# Tuning a nanobody against a CHC2 zinc finger protein

The target is a CHC2-type zinc finger domain-containing protein from Pseudomonadota, and the sequence used here may be just one domain of it. The nanobody's site spans several strands and their neighbouring loops, with a mix of aromatic, charged and small residues.

Target sequence: MMTNQRKAARYSNTQAARKQNLNADYIKQTLAPRDLYRHELPGAPLKKHGWNDGGLCPFHSDNKPGSFRVNLATGAYKCFACGAAGADVIAFAMALYGLQFVEALAKLADDWGLAW

Starting nanobody: QVQLQESGGGLVQPGSSLRLSCAASGFDDDYDDMHWVRQAPGKGPEWVSIINDDYNTSNYATSVKGRFSISRDNPSKTLYLQMNSLRPEDSAVYYCARLGPDTSSVDFDFPFDYRGQGTQVTVSS

Modelled complex:
Amino acid sequence: MMTNQRKAARYSNTQAARKQNLNADYIKQTLAPRDLYRHELPGAPLKKHGWNDGGLCPFHSDNKPGSFRVNLATGAYKCFACGAAGADVIAFAMALYGLQFVEALAKLADDWGLAW
Amino acid sequence: QVQLQESGGGLVQPGSSLRLSCAASGFDDDYDDMHWVRQAPGKGPEWVSIINDDYNTSNYATSVKGRFSISRDNPSKTLYLQMNSLRPEDSAVYYCARLGPDTSSVDFDFPFDYRGQGTQVTVSS
């Protein structure tokens, strides 16, 4: 009984926190694209401001790098081989994990220890 | 400002080879990867190949893998595309290109801000 009430209260508080603190602008302001892409693309060189080689594309079977690009200023990504593209790190997380928008915000906040 | 000038196109028979060149000027030493893109009459642009600023890393569109080779000579700031075993479907205007600022990536199908005038390749039997 107490366990169910704590689960319900925790769930309710999570819902309220999402409504008040979780938004795309906060995530993009707080989570640097370099940090996310360095973690998600461990083989990528990521040496430049702006567009970088992203290594092997995570969205199709490719044995060679060079077609997948990530922008460390904006978080945008593009694969010229398969056409996968997005404007920011949230779009990347949505595509990579098959998540809806709010789910992607929650996952990024949880994974990166962001206040939400 | 930044200029890209393609050359080396021509009219050839199927199975022939051509080597395209792209002279680059006005870029800082820190400019990023270079691309080849082509556009046939009445069609949208088609990405062909990329070489990054480390010229040991390159990739190709599926339609040209094994036939085309991209390379770069950093001292002369020249990009090359060696095209072997040319086919009629390779006929197009070929552009060398570079990604622009993020504002140009609003069109994710063709996010290149910088390209030259192009060089015509026609493969006709």

Every structure and binding effect described here is computed, and none is measured. Each step mutates the baseline, the best design so far, and is compared with it. Mutations are always in the nanobody.

## 1. Ser105Asp + Pro111Gln

For binding to the target, Ser105Asp + Pro111Gln is predicted to be harmful. In the baseline's CDR3 loop, Ser105 grazes target Trp51 and Pro111 rests on target Phe80. The variant has no reliable pose, but more polar side chains may be a poor match for these aromatic rings. The starting design stays.

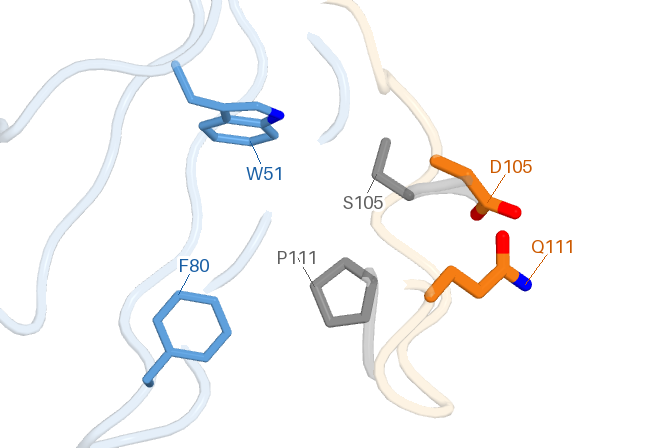
Pro111Gln and Ser105Asp near target Trp51 and Phe80, with old side chains in gray, new ones in orange and target residues in blue. Dashes in these pictures mark polar contacts in a single prediction; the discussion ignores those that don't recur across predictions.

## 2. Asn59Gly + Ser105Gly

The Asn59Gly + Ser105Gly variant is predicted to perform on par with the baseline. In CDR2, Asn59 hydrogen-bonds to the backbone of target Lys64 and Pro65, whereas glycine only brushes target Ser67. Gly105 makes no lasting contact. Binder Phe108 loses its backbone hydrogen bond to target Lys78, while Pro111 gains contact with target Trp51, perhaps compensating. Neither mutation is kept.

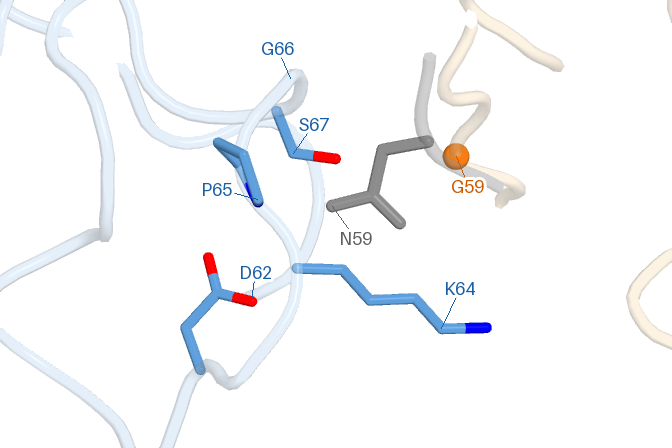
Asn59Gly beside target Lys64, Pro65, Gly66 and Ser67.

## 3. Asp32Tyr + Thr57Lys

Next to the baseline, Asp32Tyr + Thr57Lys is expected to bind about equally well. Tyrosine cannot keep the salt bridge from CDR1's Asp32 to target Lys48, while Thr57 has only faint contact with target Asp53 and Pro65 to lose. The variant's pose is uncertain, so contacts cannot explain the tie. The baseline stands.

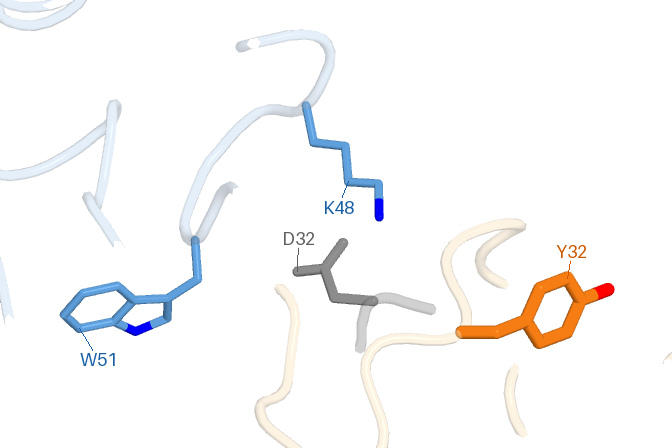
Asp32Tyr near target Lys48 and Trp51, with the variant laid onto the baseline's pose.

## 4. Asp32Tyr + Pro111Ile

According to the prediction, Asp32Tyr + Pro111Ile makes the nanobody far better at holding the target. Where proline meets only target Phe80, Ile111 reaches Trp51, Lys78 and Phe80. Its branched hydrocarbon plausibly fills this patch more fully, although the mutations are not tested separately. Tyr32 gives up the salt bridge and merely skims target Lys48.

Elsewhere, backbone hydrogen bonds appear from binder Ser58 to target Lys64 and from binder Thr103 to target Trp51 and Asn71. Binder Phe108 lets go of target Lys78 and Ala87. Both mutations carry forward.

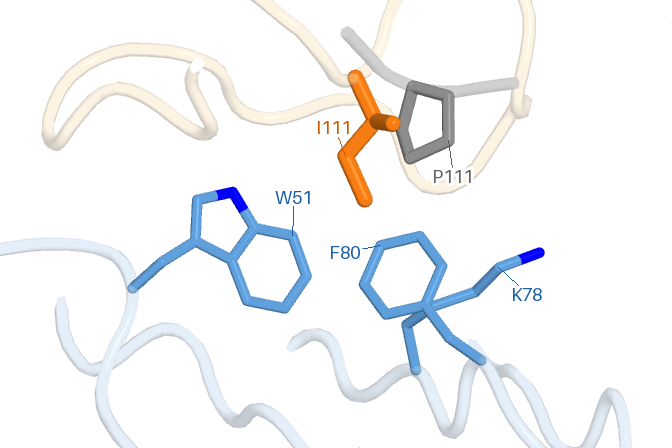
Pro111Ile with target Trp51, Lys78 and Phe80.

## 5. Leu99Thr + Val106Lys

Leu99Thr + Val106Lys is very harmful to predicted binding. Leu99 lies against target Trp51 and Arg69, and Val106 against target Trp51 and Ala85, with a backbone hydrogen bond to Lys78. No dependable pose emerges, but swapping these hydrophobic residues for a small polar one and a charged one probably erodes that packing. Both are dropped.

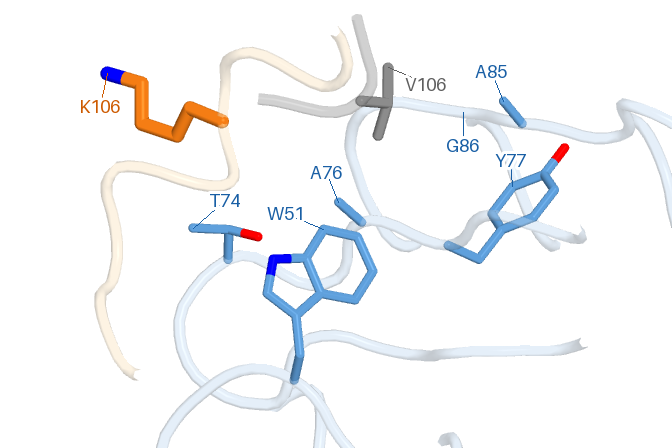
Val106Lys near target Trp51, Ala85 and Gly86, with the variant laid onto the baseline's pose.

## 6. Ser58Glu + Leu99Trp

In the model, Ser58Glu + Leu99Trp performs far worse than the baseline. Tryptophan may be too bulky for leucine's place beside target Trp51 and Arg69. Glutamate could in principle retain Ser58's backbone bond to target Lys64, but without a trustworthy pose, either mutation could be responsible. Neither is kept.

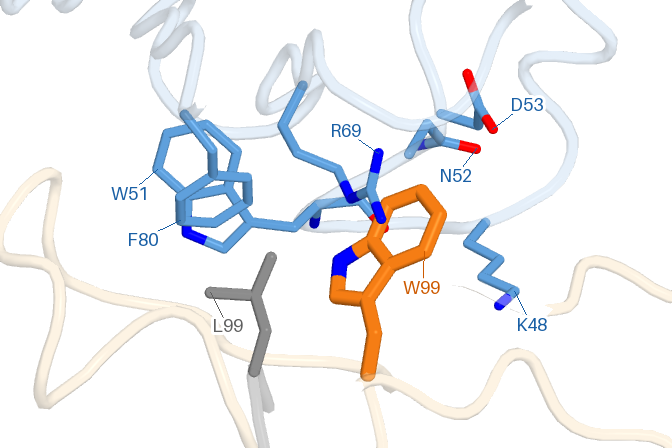
Leu99Trp among target Trp51, Arg69 and Phe80.

## 7. Thr103Gly + Val106Tyr

Compared with the baseline, Thr103Gly + Val106Tyr is expected to bind far worse. Thr103 hydrogen-bonds to target Trp51 and Asn71, and glycine may loosen this stretch of CDR3. Tyrosine may crowd valine's spot by target Trp51 and Ala85. Both ideas are tentative, since the variant cannot be placed reliably. The baseline stays.

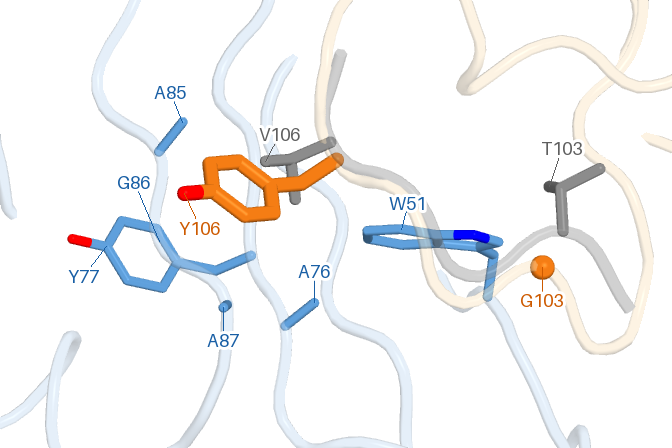
Val106Tyr and Thr103Gly near target Trp51, Ala85 and Gly86.

## 8. His35Lys + Asn52Ile

The prediction is that His35Lys + Asn52Ile leaves the nanobody far worse at holding the target. His35 leans on target Phe80, and Asn52 lightly touches target Asp53 and Arg69. The new pose is unresolved, but a charge beside an aromatic ring and a hydrocarbon beside charged residues may both fit poorly here. The pair is discarded.

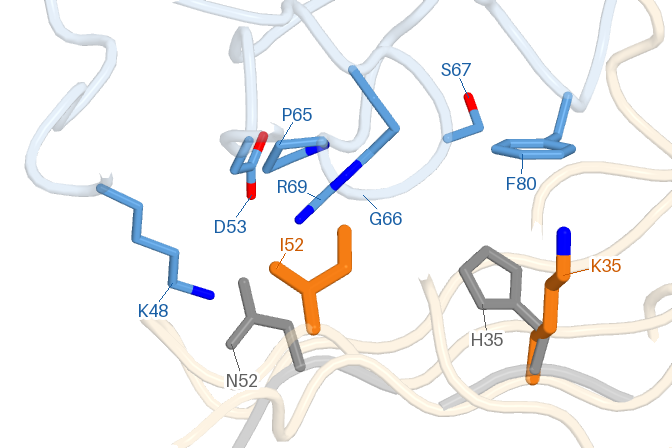
Asn52Ile and His35Lys near target Asp53, Arg69 and Phe80, with the variant laid onto the baseline's pose.

## 9. Tyr32Asp + Ser58Thr

For binding, Tyr32Asp + Ser58Thr is predicted to be beneficial. Asp32 restores the salt bridge to target Lys48, and Thr58 retains the backbone bond to target Lys64. Binder Asn52 gains a hydrogen bond to target Arg69 and binder Leu99 reaches target Phe80, while Asn59's contact with target Ser67 and Thr103's backbone bond to target Trp51 disappear. The recovered charge pair may help, though its share is unknown. This becomes the baseline.

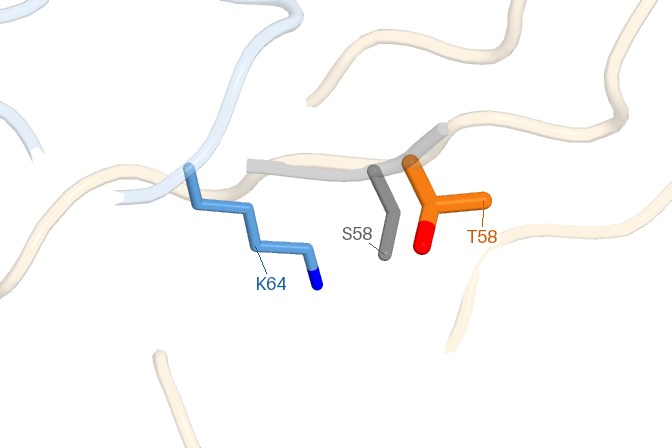
Ser58Thr beside target Lys64.

## 10. Asp32Tyr + Thr57Trp

Asp32Tyr + Thr57Trp is computed to perform far worse than the baseline. The salt bridge to target Lys48 goes again, and Trp57 simply sits on target Pro65 as threonine does. Binder Asn59 loses its hold on target Pro65 and Gly66, and binder Phe108 leaves target Phe80. Since Tyr32 is tolerated in earlier pairs, bulk at position 57 is a reasonable suspect. Neither mutation stays.

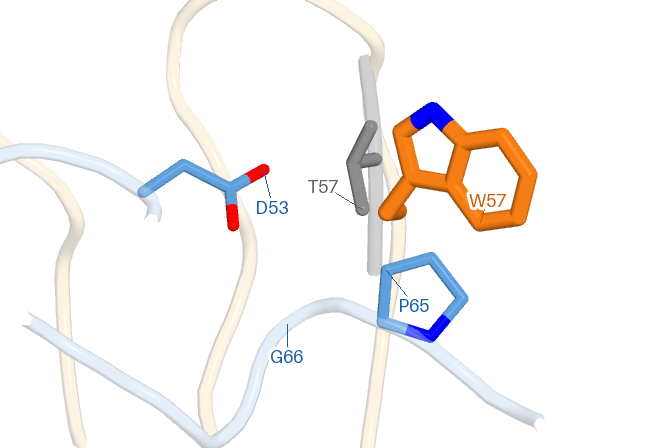
Thr57Trp with target Asp53, Pro65 and Gly66.

## 11. Ser105Lys + Phe112Leu

Next to the baseline, Ser105Lys + Phe112Leu is predicted to bind far worse. Phe112 rests against target Phe80 and Ser105 grazes target Trp51, but neither replacement keeps a stable contact. Binder Ile111 also slips off target Lys78. Losing the contact between two aromatic rings may be the larger cost. The baseline is unchanged.

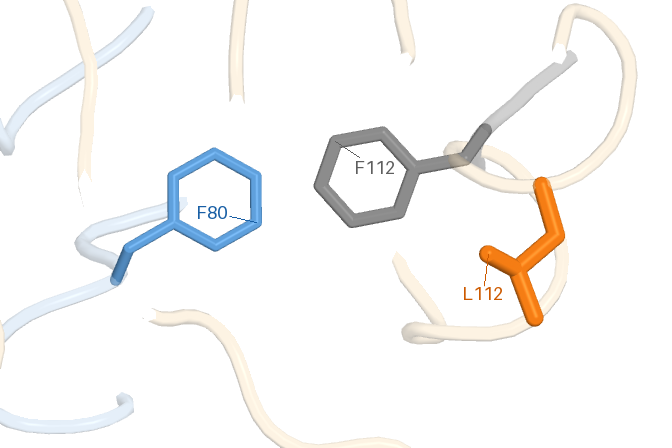
Phe112Leu beside target Phe80.

## 12. Asn59Leu + Val106Glu

According to the model, Asn59Leu + Val106Glu makes the nanobody much worse at holding the target. Leu59 touches target Gly66 and Ser67 but lacks asparagine's hydrogen bonds. Glu106 meets target Gly86 and Ala87 in place of Ala85 and Gly86. Binder Ile50 loses target Gly66 and Arg69, and binder Asn52 its bond to target Asp53.

Step 2 tolerates losing Asn59's bonds, so leucine's shape or a charge at position 106 seems the likelier problem. Both are dropped.

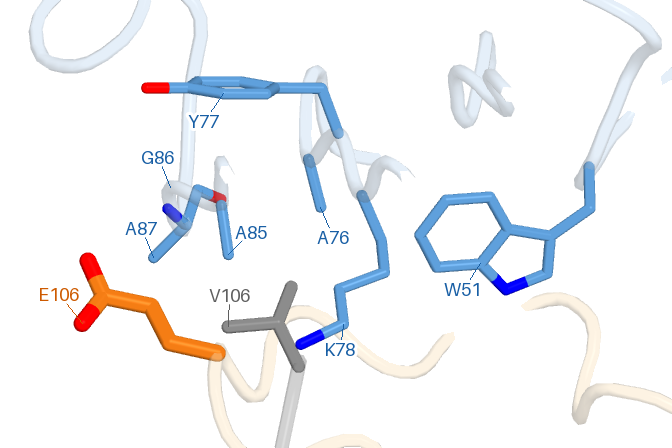
Val106Glu near target Lys78, Ala85, Gly86 and Ala87.

## 13. Thr57Tyr + Ile111Pro

Thr57Tyr + Ile111Pro is strongly harmful to modelled binding. Tyr57 spreads across the target loop from Lys64 to Ser67, while Pro111 keeps target Trp51 but loses Lys78 and Phe80. The pose shifts: binder Phe108 gains target Ala85 through Ala87, but binder Asp33 loses its salt bridge to target Lys48 and binder Ile50 leaves target Gly66 and Arg69. The added contacts apparently cannot replace the lost ones, and the baseline stands.

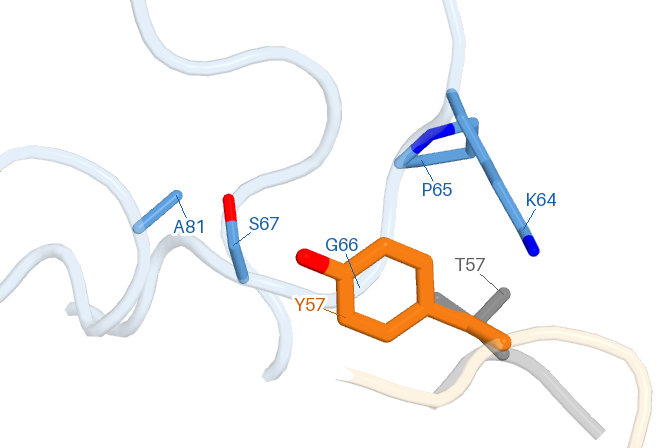
Thr57Tyr along target Lys64 to Ser67, with the old binder laid onto the new pose.

## 14. Asp30Met + Phe112Leu

The Asp30Met + Phe112Leu variant is predicted to perform far worse than the baseline. Binder position 30 has no consistent contact with either side chain, while Leu112 again loses target Phe80. Two poor results sharing Phe112Leu suggest that the ring matters, though neither tests it alone. The pair is set aside.

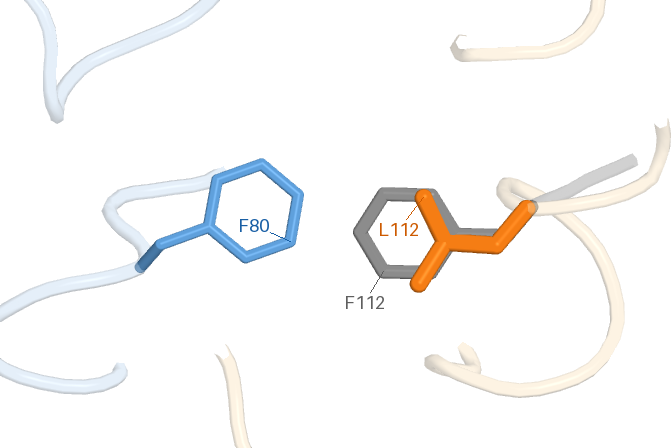
Phe112Leu and target Phe80.

## 15. Tyr55Gly + Phe108Met

Compared with the baseline, Tyr55Gly + Phe108Met is expected to bind better. Neither residue at binder position 55 steadily touches the target, and Met108 lies on target Phe80 just as phenylalanine does. Flexible methionine might fit more comfortably, but the contacts do not explain the gain. Both mutations are kept.

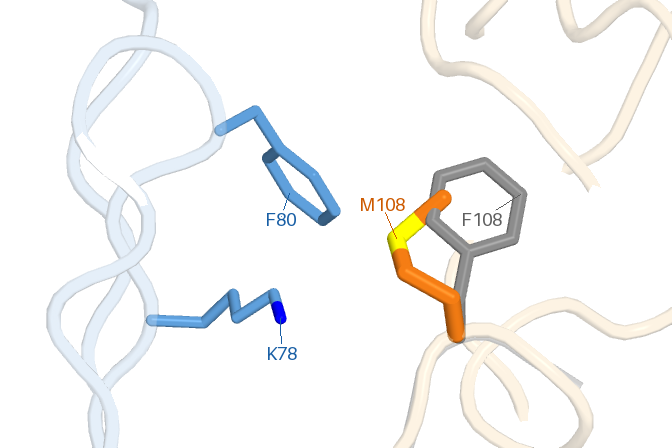
Phe108Met with target Lys78 and Phe80.

## What this target wants

The best design comes from step 15 and is predicted to bind far better than the start. It carries Tyr55Gly + Ser58Thr + Phe108Met + Pro111Ile, and its interface is modelled with confidence.

Final nanobody: QVQLQESGGGLVQPGSSLRLSCAASGFDDDYDDMHWVRQAPGKGPEWVSIINDDGNTTNYATSVKGRFSISRDNPSKTLYLQMNSLRPEDSAVYYCARLGPDTSSVDMDFIFDYRGQGTQVTVSS

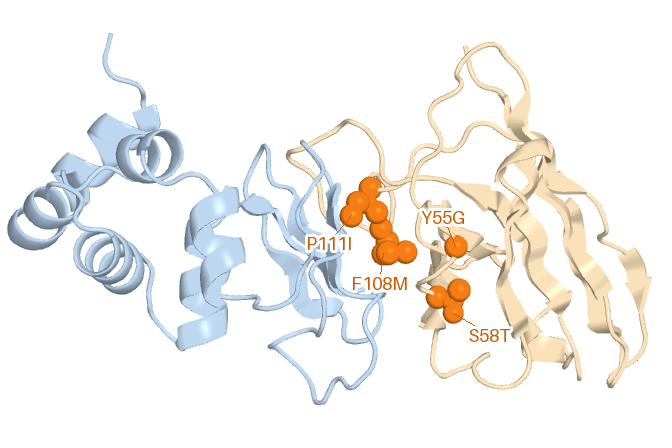
The final complex, with the target in pale blue, the nanobody in pale orange and side chains that differ from the start as orange spheres.

The predictions favor close hydrophobic cover over target Trp51 and Phe80. Binder Leu99 touches both, and Ile111 rests on target Trp51 and Lys78. Binder His35, Trp47, Met108 and Phe112 surround target Phe80, with an aromatic ring apparently preferred at 112. Compact Val106 fits against target Ala85 and Gly86 and makes a backbone bond to Lys78.

Around that core, they favor complementary polar groups. Binder Asp32, Asp33 and Asp53 pair with target Lys48, and Asp33 also with target Arg69. Binder Asn52 hydrogen-bonds to target Asp53 and Arg69. The target's Lys64 to Gly66 loop is held by packing from binder Ile50 and Thr57 and hydrogen bonds from Thr58 and Asn59.

Because the mutations come in pairs, individual preferences remain inferences. The predictions argue against large aromatics at binder positions 57, 99 and 106, charged or more polar replacements at 35, 99, 106 and 111, proline at 111, and leucine at 112.